Fitting an antibody Fv to a TonB family protein

How does a binder grip a surface where greasy side chains sit among charged ones? This site on a TonB family protein from Accumulibacter sp. has a helical stretch mixing arginines with small and branched hydrophobic residues, along with nearby strand residues and an acidic tail. Covering the hydrophobic parts risks taking water away from charges that then need other partners.

Target: MYGGAAAREVDAADSRSGAATPGTAISADDLRQYRVDLAIASRRFKRYPVLARERGWEGRVEVAVTVSAWQPRPQLSLFRSSGHAALDQQAVAMLEQASASTALPAGLKGRDFRLLLPVDFMLDDDR

Starting Fv: VH: EVQLVESGGGLVQPGGSLRLSCAASGYTKSFSEMNWVRQAPGKGLEWVGWIDENNGGTTYAADFKRRFTFSLDTSKSTAYLQMNSLRAEDTAVYYCAKLTFKNSPSKKWIIVWGQGTLVTVSS VL: DIQLTQSPSSLSASVGDRVTITCSASQDVMEIFNWYQQKPGKAPKVLIYFASFKSSGVPSRFSGSGSGTDFTLTISSLQPEDFATYYCQQLFSYLDTFGQGTKVEIK

Predicted structure:
Amino acid sequence: MYGGAAAREVDAADSRSGAATPGTAISADDLRQYRVDLAIASRRFKRYPVLARERGWEGRVEVAVTVSAWQPRPQLSLFRSSGHAALDQQAVAMLEQASASTALPAGLKGRDFRLLLPVDFMLDDDR
Amino acid sequence: EVQLVESGGGLVQPGGSLRLSCAASGYTKSFSEMNWVRQAPGKGLEWVGWIDENNGGTTYAADFKRRFTFSLDTSKSTAYLQMNSLRAEDTAVYYCAKLTFKNSPSKKWIIVWGQGTLVTVSS
Amino acid sequence: DIQLTQSPSSLSASVGDRVTITCSASQDVMEIFNWYQQKPGKAPKVLIYFASFKSSGVPSRFSGSGSGTDFTLTISSLQPEDFATYYCQQLFSYLDTFGQGTKVEIK
């Protein structure tokens, strides 16, 4: 199920961070749930930038969501560019807005972790 | 708890117009999307689009964006689908479906479907 | 649009058989992916939320798995009431899409 993919992404992200919190494992289900919650919440903030639509720009942006035990807010940053700054900026902005309205599951509070979320910009219905 | 009831379907001639209603009860407004999905006789499900019940933002599938319009009446907890310039291929059962958070300690996403309303476009 | 291709389009199986339906997405959709059951004359009913979360009241014989582009719905022991058409849906994209459906017939 989703736990497999979320667990893999979470496991990969945790292993890339190189420093899991000693003595406690971050729940794969909690990470998966948070990632899903952010992705769904972000849909209502998604806008196709006017310039990108006019120019026919499309692409995938990967956004990093970094959570530190000592910091109250997730930090969002660009992980992989779509090749178009307008799309990159919109993807980061929409997930920033989603993170402000998305609660951390109790099991993730006070933990260090990073998640990657893809955002696709496609113009299939606007051609 | 959350329930959706569509209405407004019926027989209409090609080129005509029809407005469908989707009345909601028992829902919360947090992260709520109202989706429209149709199913032509003997065919699969086809997503028409959605409206954000909080800000009124809309997204339509390409085939529908010039002829179909979503709207809301929040005082009646009702979403509308206005269909114009109807064609025979628009004959289908039209469903509304709501994606929302369950207002509970577990905070789970839920999807609720209405029963559907039949639109028949025929001369 | 993100295309979803279900396999098979239809199948016949005996009561008690293990049934597997697959859905392949043309692009990575994370786990933002649902499975529905629809019986003739009825509205679709969600079976599986977000790749593997079972909806309330769904029998234990149903399970979902997968992430990214390849998703699977499994019925571990087919029952007569599982006669239905099953649809996958992605909700990741700006534009939602459904698979074409898989009709399950019991012999």
């Amino acid at each position: 199920m989703y736990g497999g993919a979320a667990a893999r992404e979470v496991d990969a992200a945790d292993s890339r961070s190189g420093a899991a919190t000693p003595g406690t494992a971050i729940s794969a289900d909690d990470l998966r749930q948070y990632r899903v919650d952010l992705a769904i919440a972000s849909r209502r903030f998604k806008r196709y930038p006017v310039l990108a639509r006019e120019r026919g720009w499309e692409g995938r942006v990967e956004v990093a969501v970094t959570v530190s035990a000592w910091q109250p807010r997730p930090q969002l940053s660009l992980f992989r560019s779509s090749g178009h700054a307008a799309l990159d900026q919109q993807a980061v902005a929409m997930l920033e807005q989603a993170s402000a309205s998305t609660a951390l599951p109790a099991g993730l509070k006070g933990r260090d972790f990073r998640l990657l979320l893809p955002v696709d910009f496609m113009l299939d219905d606007d051609r | 708890e959350v329930q959706l009831v569509e209405s407004g379907g019926g027989l209409v001639q090609p080129g005509g117009s029809l407005r469908l209603s989707c009345a909601a009860s028992g829902y919360t407004k947090s992260f709520s999307e109202m989706n429209w999905v149709r199913q032509a006789p003997g065919k699969g499900l086809e997503w028409v689009g959605w409206i954000d019940e909080n800000n009124g933002g809309t997204t339509y599938a390409a085939d529908f964006k010039r002829r179909f319009t979503f709207s809301l009446d929040t005082s009646k907890s009702t979403a509308y689908l206005q269909m114009n310039s109807l064609r025979a291929e628009d004959t289908a059962v039209y469903y509304c479906a709501k994606l929302t958070f369950k207002n509970s300690p577990s905070k789970k996403w839920i999807i609720v479907w209405g029963q559907g309303t039949l639109v028949t476009v025929s001369s | 649009d993100i295309q979803l291709t279900q396999s098979p389009s239809s199948l016949s199986a005996s009561v008690g058989d293990r049934v597997t339906i697959t859905c392949s997405a043309s692009q990575d959709v994370m786990e933002i992916f649902n499975w529905y059951q629809q019986k003739p004359g009825k509205a679709p009913k969600v079976l599986i939320y977000f790749a593997s979360f079972k909806s309330s009241g769904v029998p234990s014989r149903f399970s979902g798995s997968g992430s990214g582009t390849d998703f699977t719905l499994t019925i571990s022991s087919l029952q007569p009431e599982d006669f239905a058409t099953y649809y996958c849906q992605q909700l990741f994209s700006y534009l939602d899409t459904f698979g074409q459906g898989t009709k399950v017939e019991i012999k």

Binder residues are marked HC (heavy chain) or LC (light chain), and unmarked residues are the target's. Numbering runs sequentially along each chain. All structures and changes in binding here are computed, with nothing measured at the bench. Each round alters the incumbent, the best design so far, and is compared with it.

1. Q: What does LC S52->M do in CDR-L2? A: Predicted affinity is about the same, so the starting design remains the incumbent. The serine hydrogen-bonds to R32, whereas methionine rests against that arginine in a shifted pose. The polar and nonpolar contacts appear to be of similar value here.

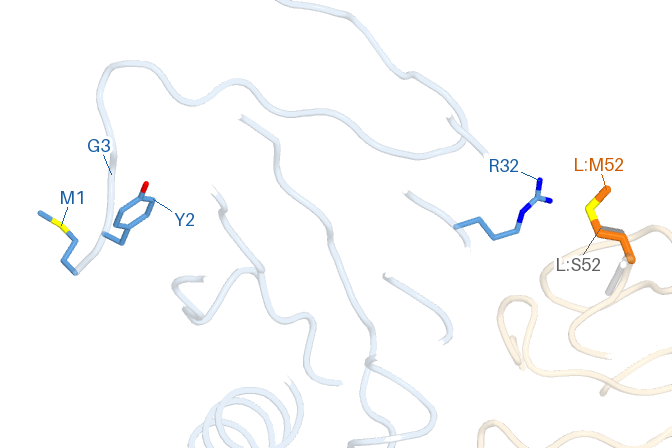
LC S52->M near R32, with the old side chain gray, the new one orange and target residues blue. Only one of the repeated predictions is pictured each time, with dashes for its possible hydrogen bonds; only those that persist from model to model count as bonds in the text.

2. Q: How does HC D52->P + HC W109->L + LC E31->M + LC L91->F fare? A: This is expected to be a far weaker binder and is discarded. In the incumbent, HC W109 hydrogen-bonds to D37 and covers I40, LC E31 forms a salt bridge with R35, the LC L91 backbone bonds to R43, and HC D52 grazes R44. Leucine cannot supply the indole's hydrogen bond, nor methionine the glutamate's charge. However, the variant has no reliable modelled placement, and no single substitution can be blamed.

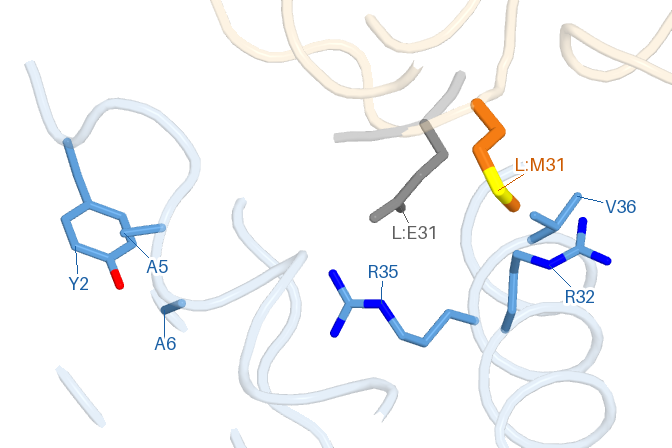
LC E31->M, shown with R32, R35 and V36.

3. Q: What follows from HC F31->L in CDR-H1? A: Predicted affinity is higher, making this the incumbent. Leucine keeps the phenylalanine's contacts with A41 and R44 and also reaches S101. The binder repositions, and HC E33 gains a salt bridge with R44. The benefit may come from that new seating as much as from leucine itself.

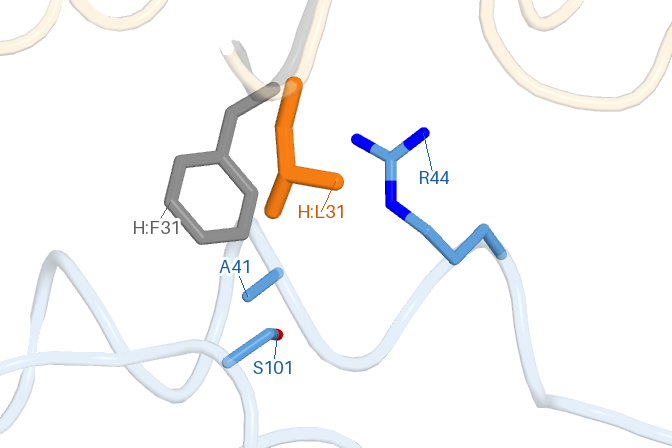
HC F31->L with A41, R44 and S101, the old binder overlaid on the new pose.

4. Q: And LC F50->M, in CDR-L2? A: A weaker binder is expected, so phenylalanine stays. Its ring lies over V36 and I40. Methionine keeps V36 and the backbone hydrogen bond to R32, but touches Q33 instead of I40. As the pose moves, HC W109 also loses its packing against D37. A broad ring probably spans this hydrophobic patch better than a flexible chain.

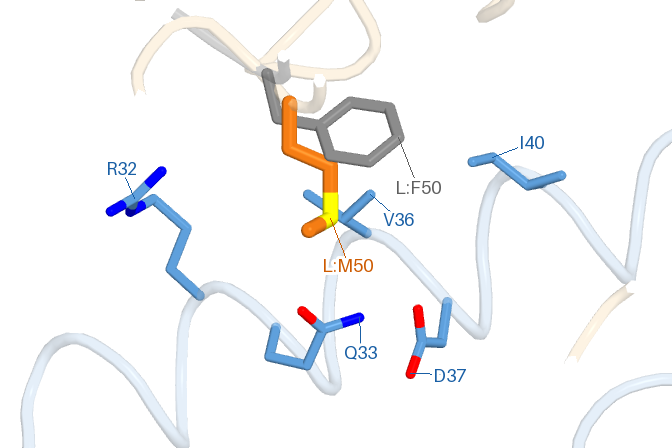
LC F50->M, shown with R32, Q33, V36 and I40.

5. Q: How does the interface respond to HC E33->L in CDR-H1? A: Predicted affinity is lower, and the substitution is dropped. Glutamate pairs with R43 and R44, while leucine only brushes R43. HC L99 gains contact with I40 in the altered pose, but that apparently cannot repay the lost charge pairing.

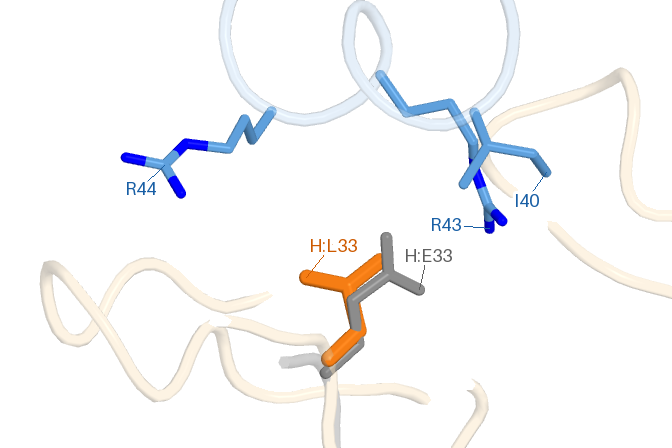
HC E33->L, shown with I40, R43 and R44.

6. Q: What comes of HC F101->G + LC L91->A + LC S93->K? A: Predicted affinity falls sharply, and the incumbent stands. Beforehand, HC F101 skims D37, and the backbones of LC L91 and LC S93 in CDR-L3 hydrogen-bond to R43. The variant cannot be placed with confidence. Smaller side chains could loosen the loops, and lysine could repel R43, but these possibilities are not separated.

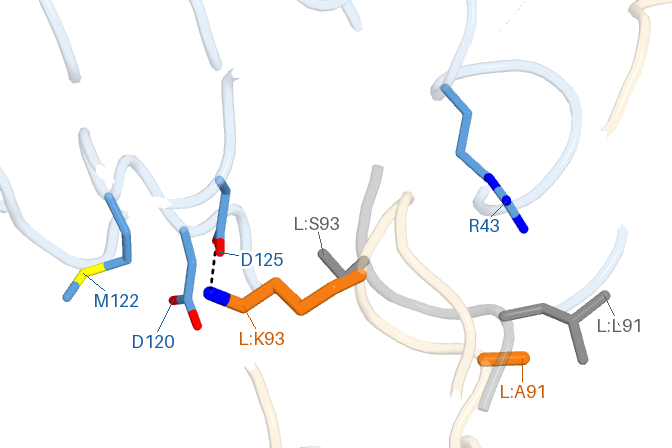
LC S93->K + LC L91->A, shown with R43, D120, M122 and D125.

7. Q: Does LC L95->Y, in CDR-L3, alter the prediction? A: Expected binding is essentially unchanged, so leucine is retained. It makes only glancing contact with D124, whereas tyrosine leans on R127 and hydrogen-bonds to it. Contacts with the very end of the target, which may be mobile, seem to add little.

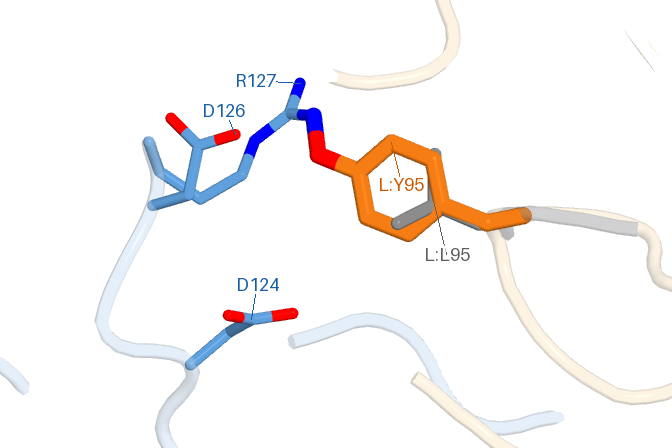
LC L95->Y with D124, D126 and R127, the old binder overlaid on the new pose.

8. Q: What about HC S32->V in CDR-H1? A: The variant is expected to be a weaker binder and is set aside. Either residue hardly meets R44, so direct contact does not explain the result. Elsewhere, HC E33 loses its salt bridge with R44, LC M30 leaves L117, and LC S93 loses its backbone bond to R43. A bulkier side chain may disturb the loop that positions HC E33.

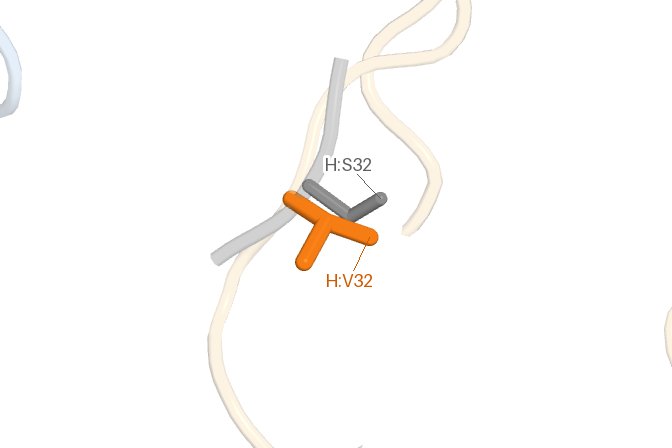
A close-up of HC S32->V, with no target residue near enough to draw.

9. Q: Where does HC S32->Q + HC L99->W + HC S106->Q + HC I110->N lead? A: Predicted affinity is much lower, and none is kept. HC S32 lightly touches R44, HC L99 lightly touches I40 and R43, and the other CDR-H3 positions have no lasting target contact. With no dependable structure for the variant, the cause is uncertain. Crowding at HC 32 would fit round 8, but the CDR-H3 substitutions could equally distort their loop.

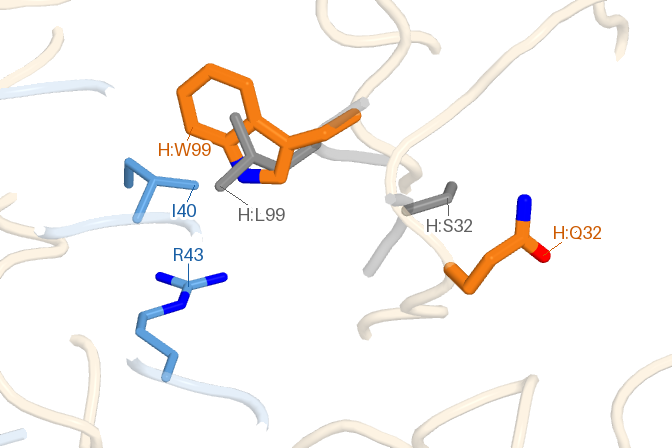
HC L99->W + HC S32->Q, shown with I40 and R43.

10. Q: What is the effect of LC M30->I in CDR-L1? A: A stronger binder is expected, and it becomes the incumbent. Methionine touches R35, A39, L117 and P118, while isoleucine keeps only R35 and P118. New contacts appear elsewhere: HC K108 meets Q33, LC Y94 hydrogen-bonds to D126, and LC D1 gains a backbone bond to D125 while escaping the like charge of D124. The shorter, stiffer side chain may let the wider interface settle.

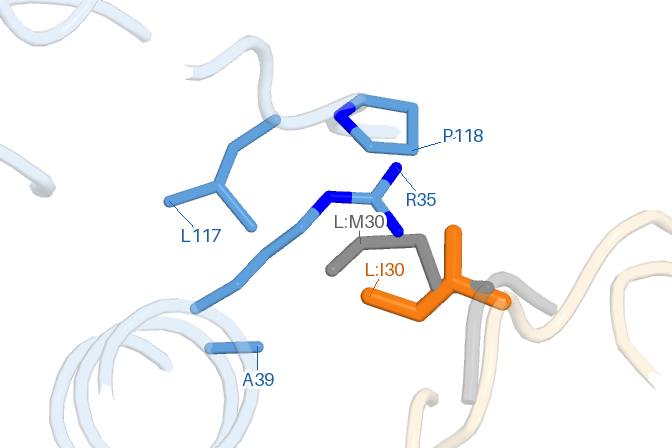
LC M30->I, shown with R35, A39, L117 and P118.

11. Q: What happens with HC W109->N in CDR-H3? A: Predicted affinity is far lower, so tryptophan stays. It hydrogen-bonds to the D37 backbone and lies across D37, I40 and A41, whereas the asparagine variant finds no trustworthy pose. Asparagine can donate a hydrogen bond but lacks the broad ring, suggesting that the indole's surface matters. Round 2, with leucine here, is consistent with this.

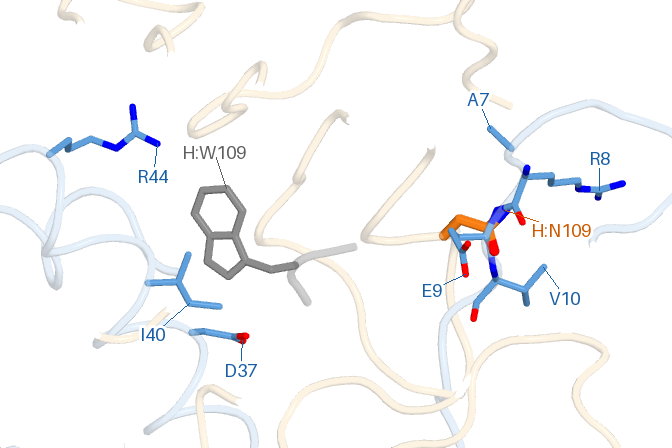
HC W109->N with D37, I40 and R44, the variant overlaid on the earlier design's pose.

12. Q: How does HC K107->R + HC K108->T + LC L95->P compare? A: Predicted affinity holds roughly level, leaving the incumbent in place. In CDR-H3, HC K107 touches A103, while arginine bonds to that residue's backbone and reaches P105. Threonine gives up the contact with Q33, and proline the one with D125. The binder also moves, breaking the links from HC E33 to R44, LC S93 to R43 and LC Y94 to K46. Gains and losses may cancel.

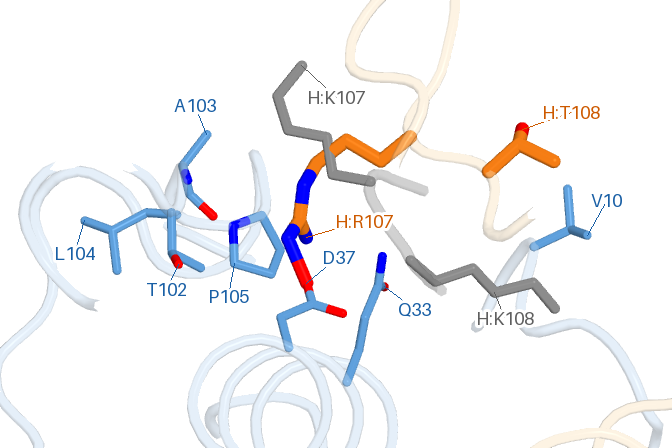
HC K107->R + HC K108->T, shown with Q33, A103 and P105.

13. Q: What results from HC L31->Y + LC I32->V + LC F53->S + LC Y94->S? A: This is expected to be a stronger binder and takes over as incumbent. HC L31 by now touches only S101, and tyrosine regains A41 and R44. Valine keeps V36 and I40 but releases A39. LC S53 largely abandons R32, and LC S94 merely grazes R43, where tyrosine engaged R43, K46 and D126. In the new pose, HC N54 hydrogen-bonds to R44, HC W109 to D37, and HC A62 meets R127. HC E33 loses R44, HC F101 loses D37, and HC K108 loses Q33. Trimming the light chain may let the heavy chain sit better, though credit belongs to the whole set.

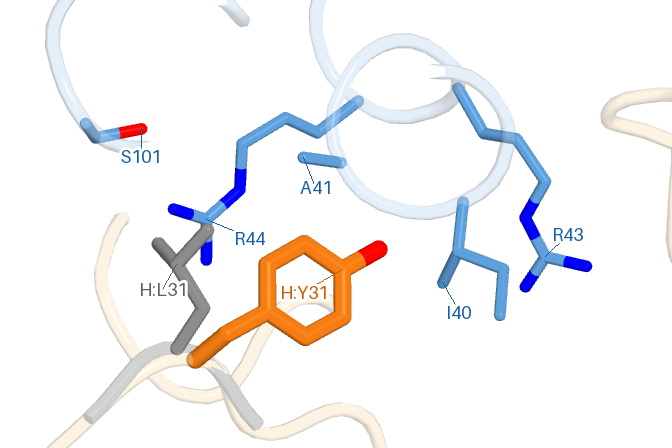
HC L31->Y, shown with A41, R43, R44 and S101.

14. Q: What does HC N54->E + HC G57->K + LC D96->N do? A: Predicted affinity is higher, and the set is adopted. In CDR-H2, glutamate replaces a hydrogen bond to R44 with a salt bridge. Lysine reaches the backbones of R44 and K46, where glycine had no stable contact. LC N96 surrenders the aspartate's salt bridge with R43, while HC Y31 gains a hydrogen bond to that arginine. The new bonds plausibly outweigh the loss, but their separate contributions are unknown.

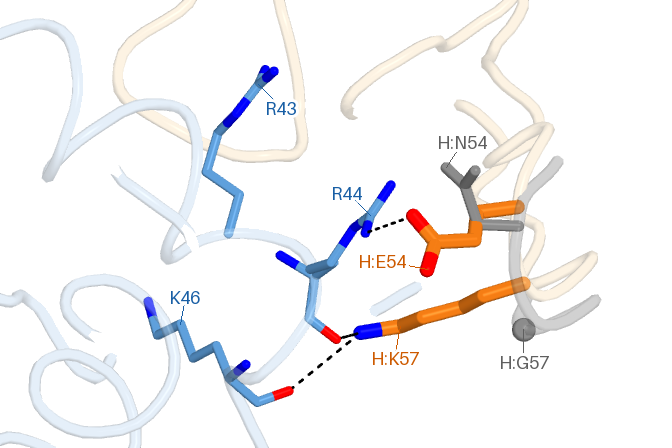
HC G57->K + HC N54->E, shown with R43, R44 and K46.

The round 14 design is the best overall, with a confidently modelled interface and far higher predicted affinity than the start. It carries HC F31->Y + HC N54->E + HC G57->K + LC M30->I + LC I32->V + LC F53->S + LC Y94->S + LC D96->N.

Final Fv: VH: EVQLVESGGGLVQPGGSLRLSCAASGYTKSYSEMNWVRQAPGKGLEWVGWIDEENGKTTYAADFKRRFTFSLDTSKSTAYLQMNSLRAEDTAVYYCAKLTFKNSPSKKWIIVWGQGTLVTVSS VL: DIQLTQSPSSLSASVGDRVTITCSASQDVIEVFNWYQQKPGKAPKVLIYFASSKSSGVPSRFSGSGSGTDFTLTISSLQPEDFATYYCQQLFSSLNTFGQGTKVEIK

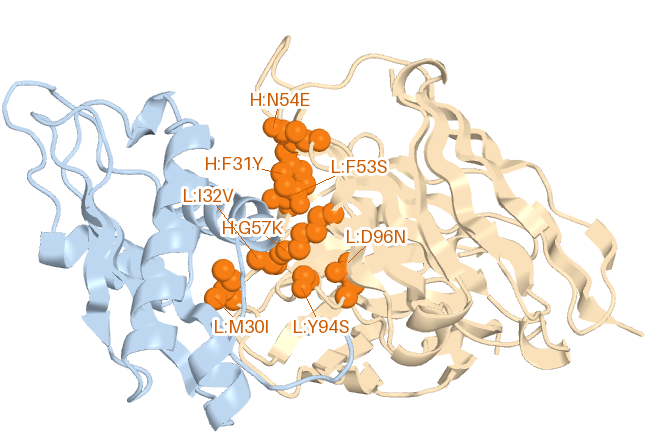
The final complex, with the target pale blue, the binder pale orange and side chains that differ from the start as orange spheres.

The predictions favor a hydrophobic cover over V36, I40 and A41, built from the rings of HC W109, LC F50 and HC Y31 alongside LC V32. Near P118, they favor isoleucine over methionine at LC 30, with LC F92 also covering that proline. Around this core, the best design offers acids to the arginines: HC E33 to R43, HC D52 and HC E54 to R44, LC E31 to R35, and LC D28 to R60. HC K57 adds bonds to the target's backbone, and the LC L91 backbone holds R43.

Single substitutions argue against replacing the rings at HC 109 and LC 50, removing the acid at HC 33, or enlarging HC S32. Extra contact with the target's tail through LC 95 brings no clear predicted gain. Fit across the whole interface appears to matter more than how much any one side chain touches.